# Side-chain replacements in a nanobody against SUMO

The target was the small ubiquitin-related modifier (SUMO) from Ditrysia.

Target sequence: MSDEKKGESEHINLKVLGQDNAIVQFKIKKHTPLRKLMNAYCDRAGLSMQVVRFRFDGQPINENDTPTSLEMEEGDTIEVYQQQTGGAPLV

Starting nanobody, numbered sequentially rather than by an antibody scheme: EVQLVESGGGLVQPGRSLTLSCAASGFTESNPNMGWYRQAPGKQRELVAAISVELIEQADSVKGRFTISRDNAKNSIYLQMNSLRPEDTALYYCAARDKRIGYTYWGQGTQVTVSS

In silico complex, binder last:
């Protein structure tokens, strides 16, 4: 049982886990800035990039990070959190 | 003016395959973000899969069964739907986003019914 062959692909499949526990699948090139993924997620979810954070392994994802620069592997999960702005809560 | 025309829906048995097509016209942007959404009776419209220049986005529930693709020469996108289940029964809509004005255009939809 060992046909998990994969690996040389230019693309990687990632999961994005929202606070509602919903998962969205993304297929993206390993050298593409994750800004593209974050923008796509926010557009679909109707969220502003200013009010959400994206994290991988507990670390914030910066706009120019790539799957390669963060050493992501096939099937890895990005977590999305809403961020409170200034001193006023958004509800 | 922008028009999206879906085709390829139908009645099929569980486990079978269908290919949906969406022909787009009237876009001034090259490579607009496009995708497939579906709506079952009494439910909200949900993303099935979307394609842009940079990435593909898809619902977790169709991972490994459905594949979105694009043919820029024909201004068309496709949805290959394999291993169809009764739960996939829905009206499938093509959508395209004009990022310059922030509008999403919708087709009329094509019905997919998966039933014994």
């Amino acid at each position: 049982m060992s046909d998990e062959k994969k690996g040389e692909s230019e693309h990687i499949n990632l999961k994005v886990l929202g606070q509602d526990n919903a998962i969205v699948q993304f297929k993206i090139k390993k050298h593409t800035p994750l800004r593209k993924l974050m923008n796509a997620y926010c557009d679909r979810a109707g969220l502003s990039m200013q009010v959400v954070r994206f994290r991988f392994d507990g670390q914030p994802i910066n706009e120019n990070d790539t799957p390669t620069s963060l050493e992501m592997e096939e099937g890895d999960t990005i977590e999305v959190y809403q961020q409170q702005t200034g001193g006023a809560p958004l509800v | 003016e922008v028009q999206l025309v879906e085709s390829g829906g139908g009645l099929v048995q569980p486990g079978r395959s269908l290919t949906l097509s969406c022909a787009a016209s009237g876009f001034t942007e090259s490579n607009p973000n496009m995708g497939w959404y579906r709506q079952a009776p009494g439910k909200q419209r949900e993303l099935v899969a979307a394609i842009s220049v940079e990435l593909i986005e898809q619902a977790d529930s169709v991972k490994g069964r459905f594949t979105i693709s694009r043919d820029n020469a024909k201004n068309s996108i496709y949805l290959q739907m394999n291993s169809l289940r009764p739960e996939d029964t829905a009206l499938y809509y093509c959508a395209a986003r004009d990022k310059r004005i922030g509008y999403t255009y919708w087709g009329q939809g094509t019905q997919v019914t998966v039933s014994s």

Every structure and binding outcome here was predicted, with no experimental measurement behind it.

## Variant 1

Two replacements in the nanobody's CDR2, Glu54 to Trp and Leu55 to Val, were predicted to impair binding severely. In the starting design, Glu54 formed a salt bridge with target Lys36, while Leu55 lay between a target strand (Phe26, Ile28) and helix (Lys36, Leu37, Ala40). The variant could not be placed reliably on the target. Losing the charge or shortening the hydrophobic side chain could each have been responsible, and the starting sequence remained the working design.

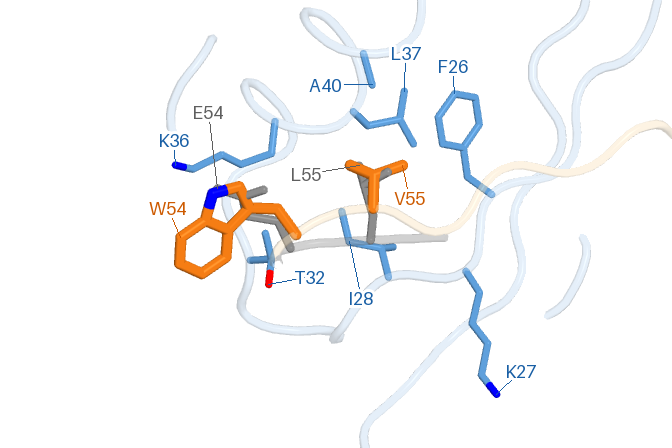
Glu54 to Trp and Leu55 to Val, overlaid on the earlier pose, with old side chains gray, new ones orange and target residues, including Phe26, Ile28 and Lys36, blue. Only one of the repeated predictions is pictured each time, with dashes for its possible hydrogen bonds; only those that persist from model to model count as bonds in the text.

## Variant 2

Combining Glu54 to Asp, Leu55 to Ile and Gln58 to Leu gave a variant that ranked far lower, with no dependable binding geometry. Gln58, also in CDR2, had rested against target Gln25 and shared a backbone hydrogen bond with it. Asp preserved the negative charge, so suspicion fell more on the altered branching at 55 or the lost amide at 58, though their effects were not separated.

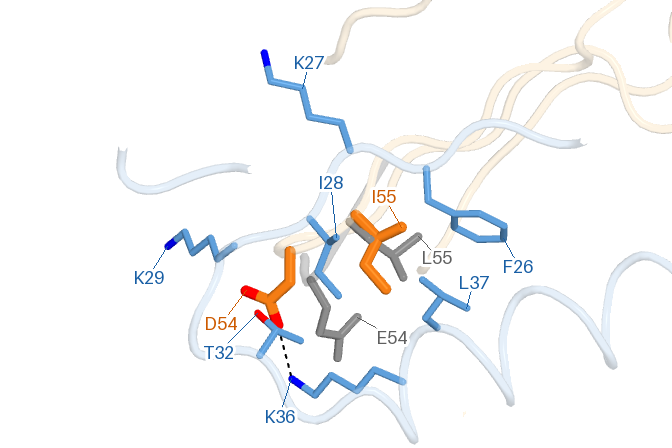
Leu55 to Ile and Glu54 to Asp beside target Phe26, Ile28, Lys36 and Leu37.

## Variant 3

Leu55 to Gln, on its own, was computed to be highly unfavorable. No convincing complex emerged once the leucine was gone. Glutamine has comparable reach, but it would bring a polar amide among target Phe26, Ile28 and Leu37, where it would probably shed water without finding hydrogen bonds in return.

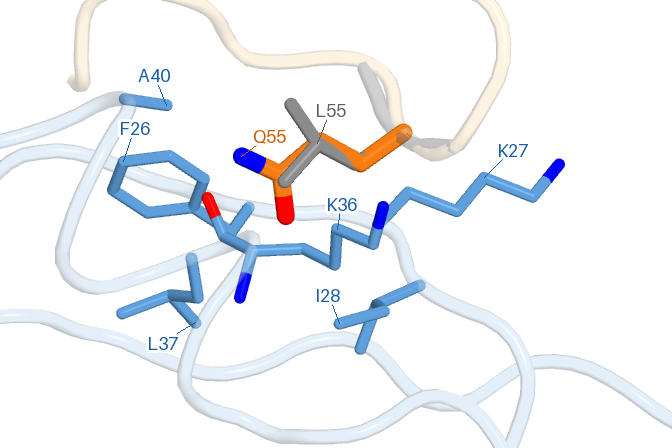
Leu55 to Gln, superimposed on the earlier pose, among target Phe26, Ile28, Leu37 and Ala40.

## Variant 4

With only Leu55 to Val, the nanobody was expected to be a much weaker binder, and its position on the target became uncertain. Valine is hydrophobic but one carbon shorter, and presumably could not span the groove between strand and helix. This replacement was therefore enough to cause a large setback without the tryptophan that accompanied it in variant 1.

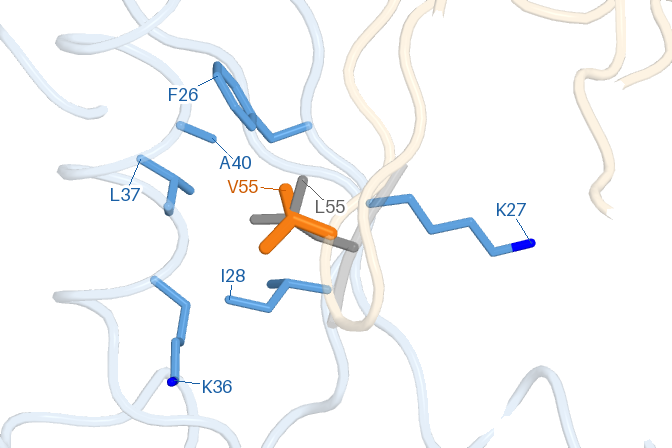
Leu55 to Val with target Phe26, Ile28, Lys36, Leu37 and Ala40.

## Variant 5

The single replacement Glu54 to His ranked far below the working design. Glutamate had both lain against target Lys36 and paired with its charge, whereas the histidine variant had no well-defined placement. A mostly neutral imidazole is a poor substitute for a carboxylate beside lysine, which suggested that the salt bridge mattered.

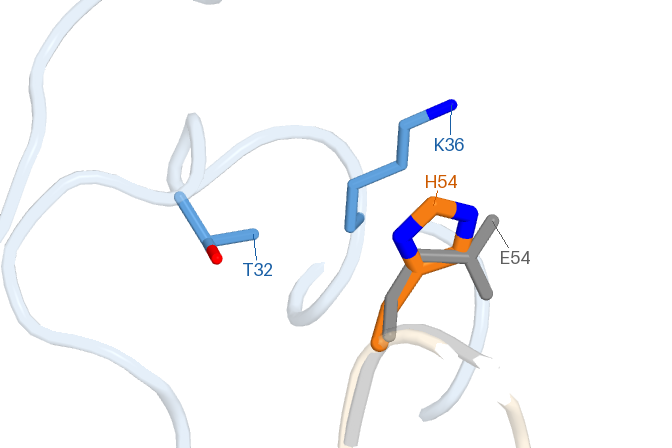
Glu54 to His near target Thr32 and Lys36.

## Variant 6

Further along CDR2, Ile56 to Val, Glu57 to Asp and Ala59 to Tyr were together predicted to impair binding greatly. Ile56 had contacted target Lys27 and hydrogen-bonded to it backbone to backbone. Glu57 had lain across target Val24 and Phe26 and formed a salt bridge with Arg44, while Ala59 only grazed target Gln25. The new complex was too uncertain to interpret, but reduced reach at 56 and 57 or added bulk at 59 could have disturbed this stretch.

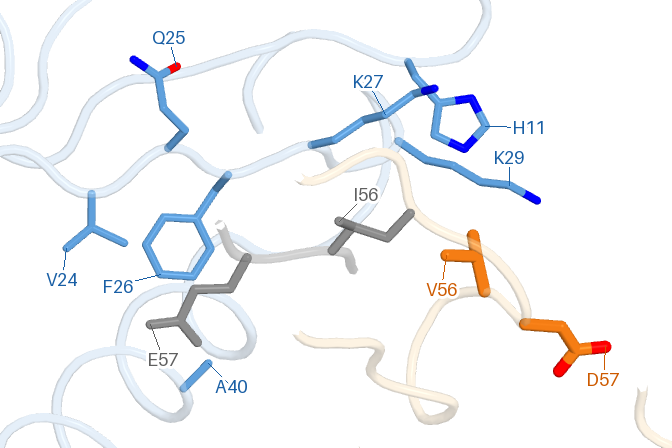
Glu57 to Asp and Ile56 to Val, laid over the earlier pose, with target Val24, Phe26 and Lys27.

## Variant 7

Ser30 to Glu in CDR1, paired with Arg97 to Glu in CDR3, ranked higher, and both were carried into the working design. Arg97 had only brushed target Asp43, and neither Ser30 nor the two new glutamates held a persistent contact at this stage. Direct contacts thus did not explain the gain. A more negative nanobody may have better suited a target face bearing Lys27, Lys36 and Arg44.

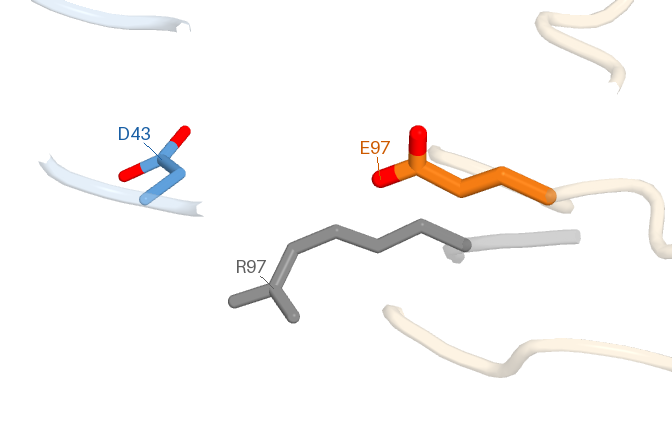
Arg97 to Glu with target Asp43.

## Variant 8

The variant carrying Ile56 to Tyr and Gln58 to His was expected to be a far weaker binder than the new working design. The original residues made backbone hydrogen bonds to target Lys27 and Gln25, in the manner of neighboring β-strands. Such bonds can in principle survive a side-chain change, yet no reliable complex was obtained. One or both rings may have fitted poorly alongside the target strand.

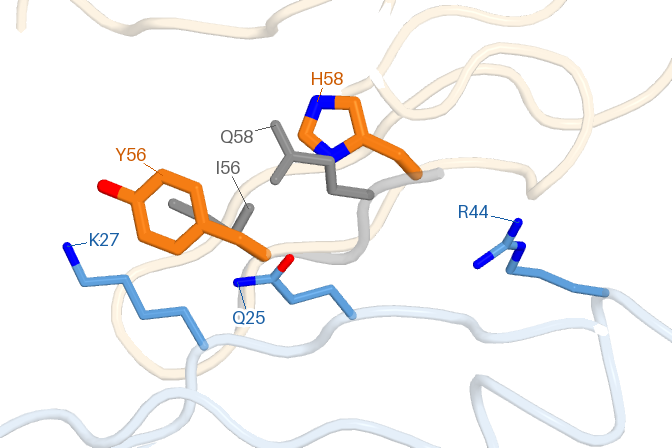
Ile56 to Tyr and Gln58 to His with target Gln25, Lys27 and Arg44.

## Variant 9

Ile56 to Leu, Gln58 to Met and Ala59 to Thr were computed to be strongly unfavorable as a set. The pairing with target Gln25 and Lys27 could no longer be modelled with confidence, although the size changes were modest. Leucine lacks the β-branching that favors an extended backbone, methionine lacks glutamine's amide, and threonine needs more room than alanine. Any of these might have contributed.

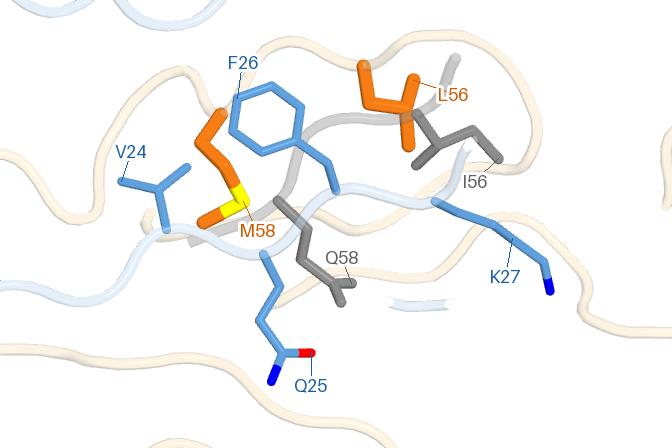
Ile56 to Leu and Gln58 to Met alongside target Val24 through Lys27.

## Variant 10

Glu29 to Ile and Asn33 to Val in CDR1, together with Glu54 to Asp, were predicted to improve binding, and all three entered the working design. Asp54 retained both the packing and the salt bridge with target Lys36, so the shorter acid still reached. Binder positions 29 and 33 had no lasting target contact before or after, but Lys99 in CDR3 gained a salt bridge to target Asp43. That added pair may have helped, although it could not be traced to any one replacement.

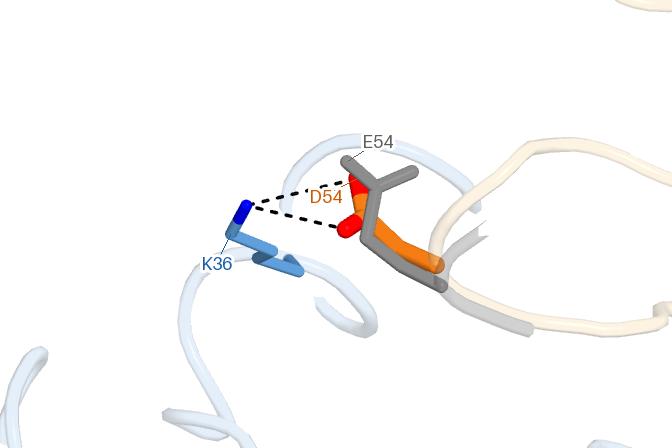
Glu54 to Asp beside target Lys36.

## Variant 11

Changing Asp54 to Asn and Glu57 to Lys produced a variant that ranked much lower and lacked a credible docking position. Both acids had been paired with basic target residues. Asparagine removed the charge facing Lys36, and lysine put a positive charge where it would face Arg44. Lost charge complementarity was the likely cause, with the share of each site unknown.

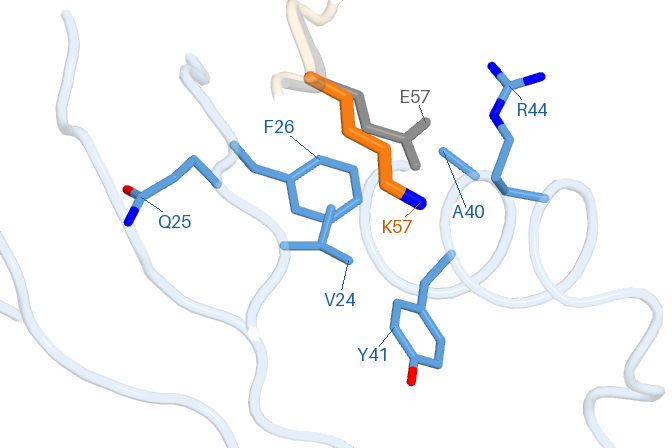
Glu57 to Lys, overlaid on the earlier pose, near target Val24, Phe26 and Arg44.

## Variant 12

Val33 to Pro, Val53 to Pro and Leu55 to Ile were computed to be very unfavorable in combination. Ile55 still touched target Phe26, Ile28, Lys36 and Leu37 but lost Ala40, and the bridge from binder Lys99 to target Asp43 disappeared. Positions 33 and 53 made no sustained target contact in either form. Proline restricts the backbone and removes its amide hydrogen, however, so altered loop shapes could have compounded the poorer fit at 55.

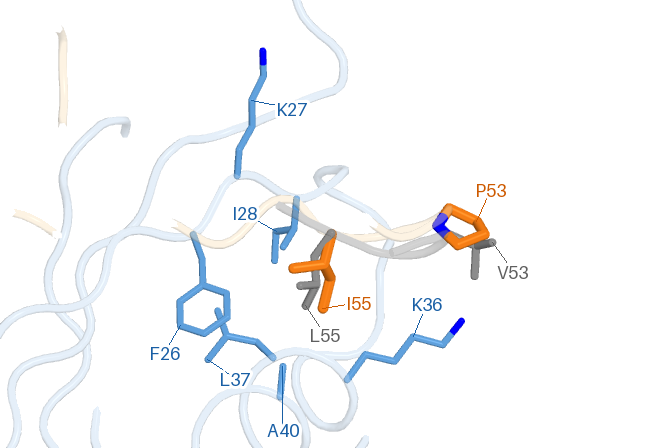
Leu55 to Ile and Val53 to Pro with target Phe26, Ile28, Leu37 and Ala40.

## Variant 13

In CDR3, Ile101 to Leu left the ranking essentially unchanged. Neither side chain engaged the target consistently, so exchanging these isomers apparently had little to disturb. The working design kept Ile101.

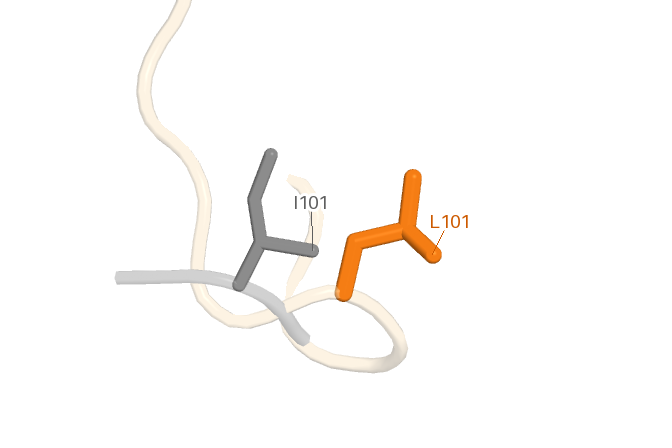
Ile101 to Leu, with no target residue near enough to show.

## Variant 14

Leu55 to Val, now made in the updated working design, was predicted to impair binding sharply. This time the complex could be interpreted: valine kept target Phe26, Ile28 and Lys36 but no longer reached Leu37 or Ala40 on the helix. That supported the idea that leucine's length was needed to fill the groove.

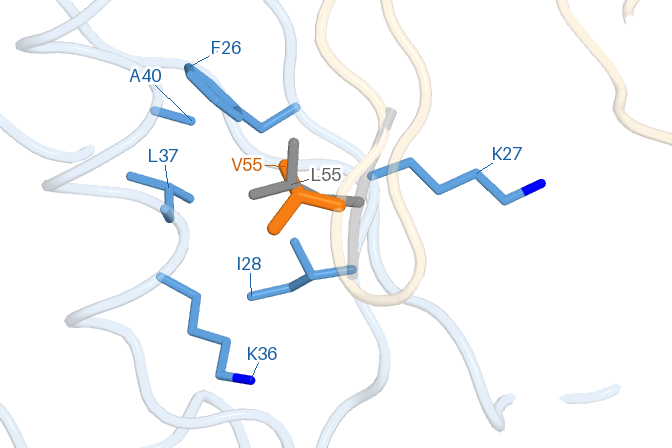
Leu55 to Val shown against target Phe26, Ile28, Lys36, Leu37 and Ala40.

## Variant 15

With Asp54 to Glu, Ile56 to Leu and Ala59 to Ser, the nanobody was expected to be a much weaker binder, and no trustworthy arrangement with the target emerged. Glutamate at 54 had paired with target Lys36 in earlier designs, making it a less obvious culprit. As in variant 9, Leu56 beside target Lys27 came with a replacement of Ala59 near target Gln25, so those two effects remained entangled.

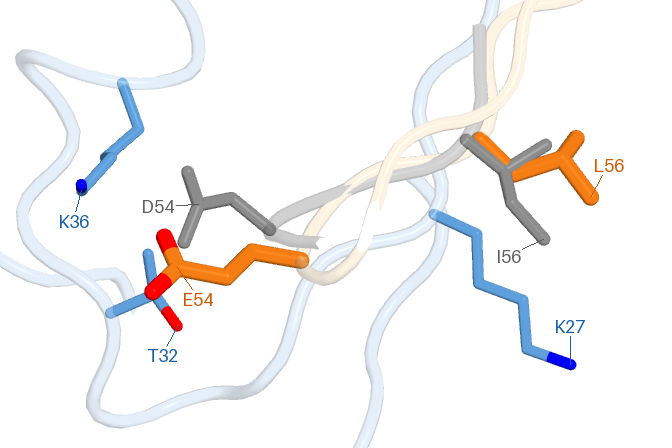
Asp54 to Glu and Ile56 to Leu near target Lys27, Thr32 and Lys36.

## Variant 16

Pro32 to Ile, alone in CDR1, was computed to be favorable and joined the working design. Neither residue made a stable contact with the target, so the benefit belonged to this replacement but had no direct explanation at the interface. Releasing the proline's backbone constraint, or improving packing within the nanobody, may have helped support the binding loops.

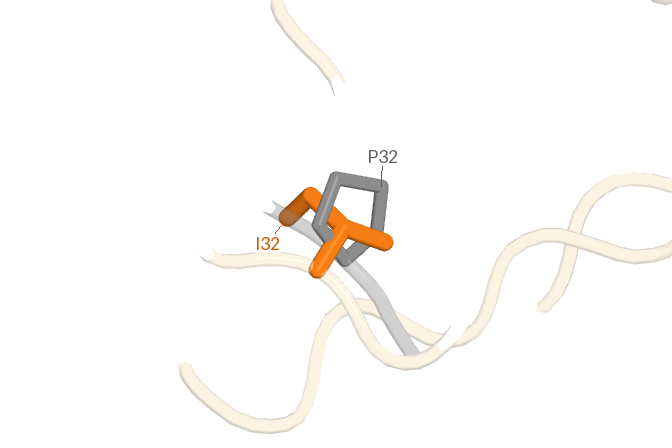
Pro32 to Ile, with no target residue close enough to be drawn.

## Variant 17

A variant with Asp54 to Asn, Ile56 to Val and Glu57 to Ser ranked far lower, and its binding mode was unresolved. It removed the charges that paired with target Lys36 and Arg44 and trimmed the side chains lying against target Val24, Phe26 and Lys27. Unlike variant 11, it introduced no positive charge, suggesting that lost attraction and packing could be costly even without added repulsion.

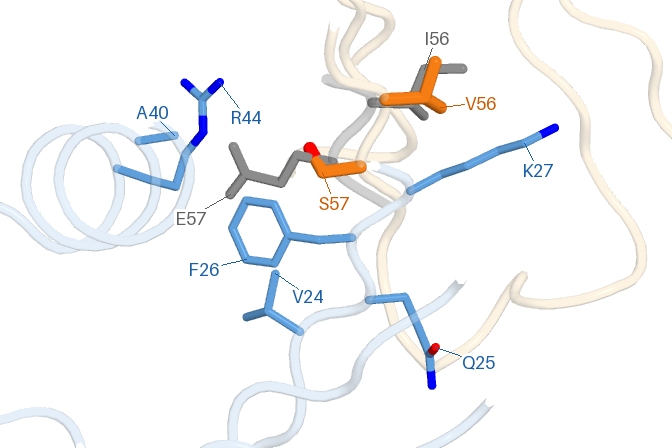
Glu57 to Ser and Ile56 to Val, superimposed on the earlier pose, with target Val24, Phe26, Lys27 and Arg44.

## Variant 18

Leu55 to Ile, by itself, was predicted to impair binding severely. Isoleucine held on to target Phe26 and Ile28 but lost Lys36, Leu37 and Ala40, the whole helical side of the groove. Because the two isomers have nearly the same volume and hydrophobicity, the result pointed to shape: leucine branches farther from the backbone, which apparently let it meet both walls.

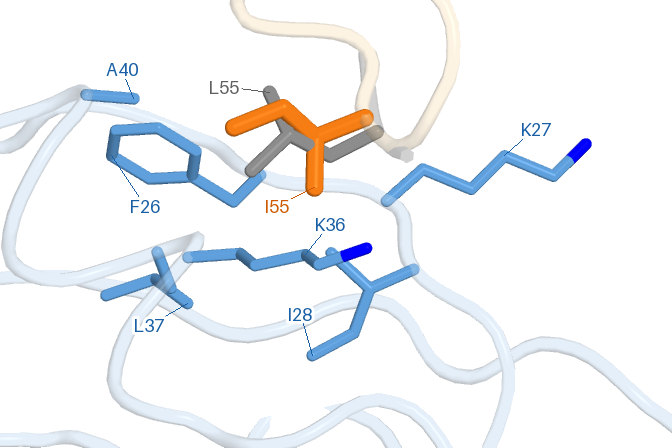
Leu55 to Ile among target Phe26, Ile28, Lys36, Leu37 and Ala40.

## The resulting design

The best design overall was variant 16, which ranked far higher than the start. It carried Glu29 to Ile, Ser30 to Glu, Pro32 to Ile, Asn33 to Val, Glu54 to Asp and Arg97 to Glu.

Final sequence: EVQLVESGGGLVQPGRSLTLSCAASGFTIENIVMGWYRQAPGKQRELVAAISVDLIEQADSVKGRFTISRDNAKNSIYLQMNSLRPEDTALYYCAAEDKRIGYTYWGQGTQVTVSS

Its interface was modelled with confidence and preserved the central CDR2 contacts. Target Arg44 also made a hydrogen bond with framework Tyr37 and a salt bridge with binder Glu97, a pairing not seen when that glutamate was first introduced.

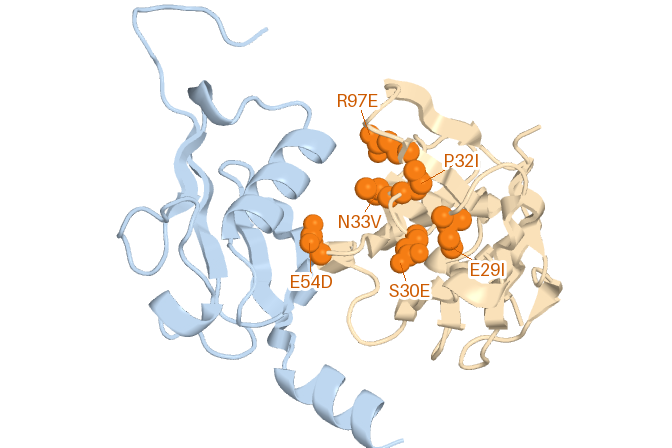
The final complex, with the target pale blue, the binder pale orange and side chains that differ from the start as orange spheres.

## What this target wants from a binder

The predictions favored a CDR2 running along the target strand, with the backbones of Ile56 and Gln58 bonded to target Lys27 and Gln25. The clearest side-chain preference was for leucine at 55, bridging target Phe26 and Ile28 to the helix. Valine, isoleucine and glutamine were each strongly disfavored there as single replacements.

Around that leucine, the higher-ranking designs matched the target's charges, with Asp or Glu at 54 for Lys36, Glu57 and eventually Glu97 for Arg44, and Lys99 for Asp43. The framework completed the modelled interface, with Tyr37 and Leu47 at target Arg44, Asp60 at target Ile23 and Gln25, and Lys63 also at Gln25.

The predictions argued against removing the CDR2 acids or remodelling positions 56 to 59, although that stretch was only ever changed in combinations, as were the positions given prolines. Every predicted gain included a CDR1 replacement with no persistent target contact of its own. The favored course was to preserve the shape and charge of CDR2 while varying the residues around it.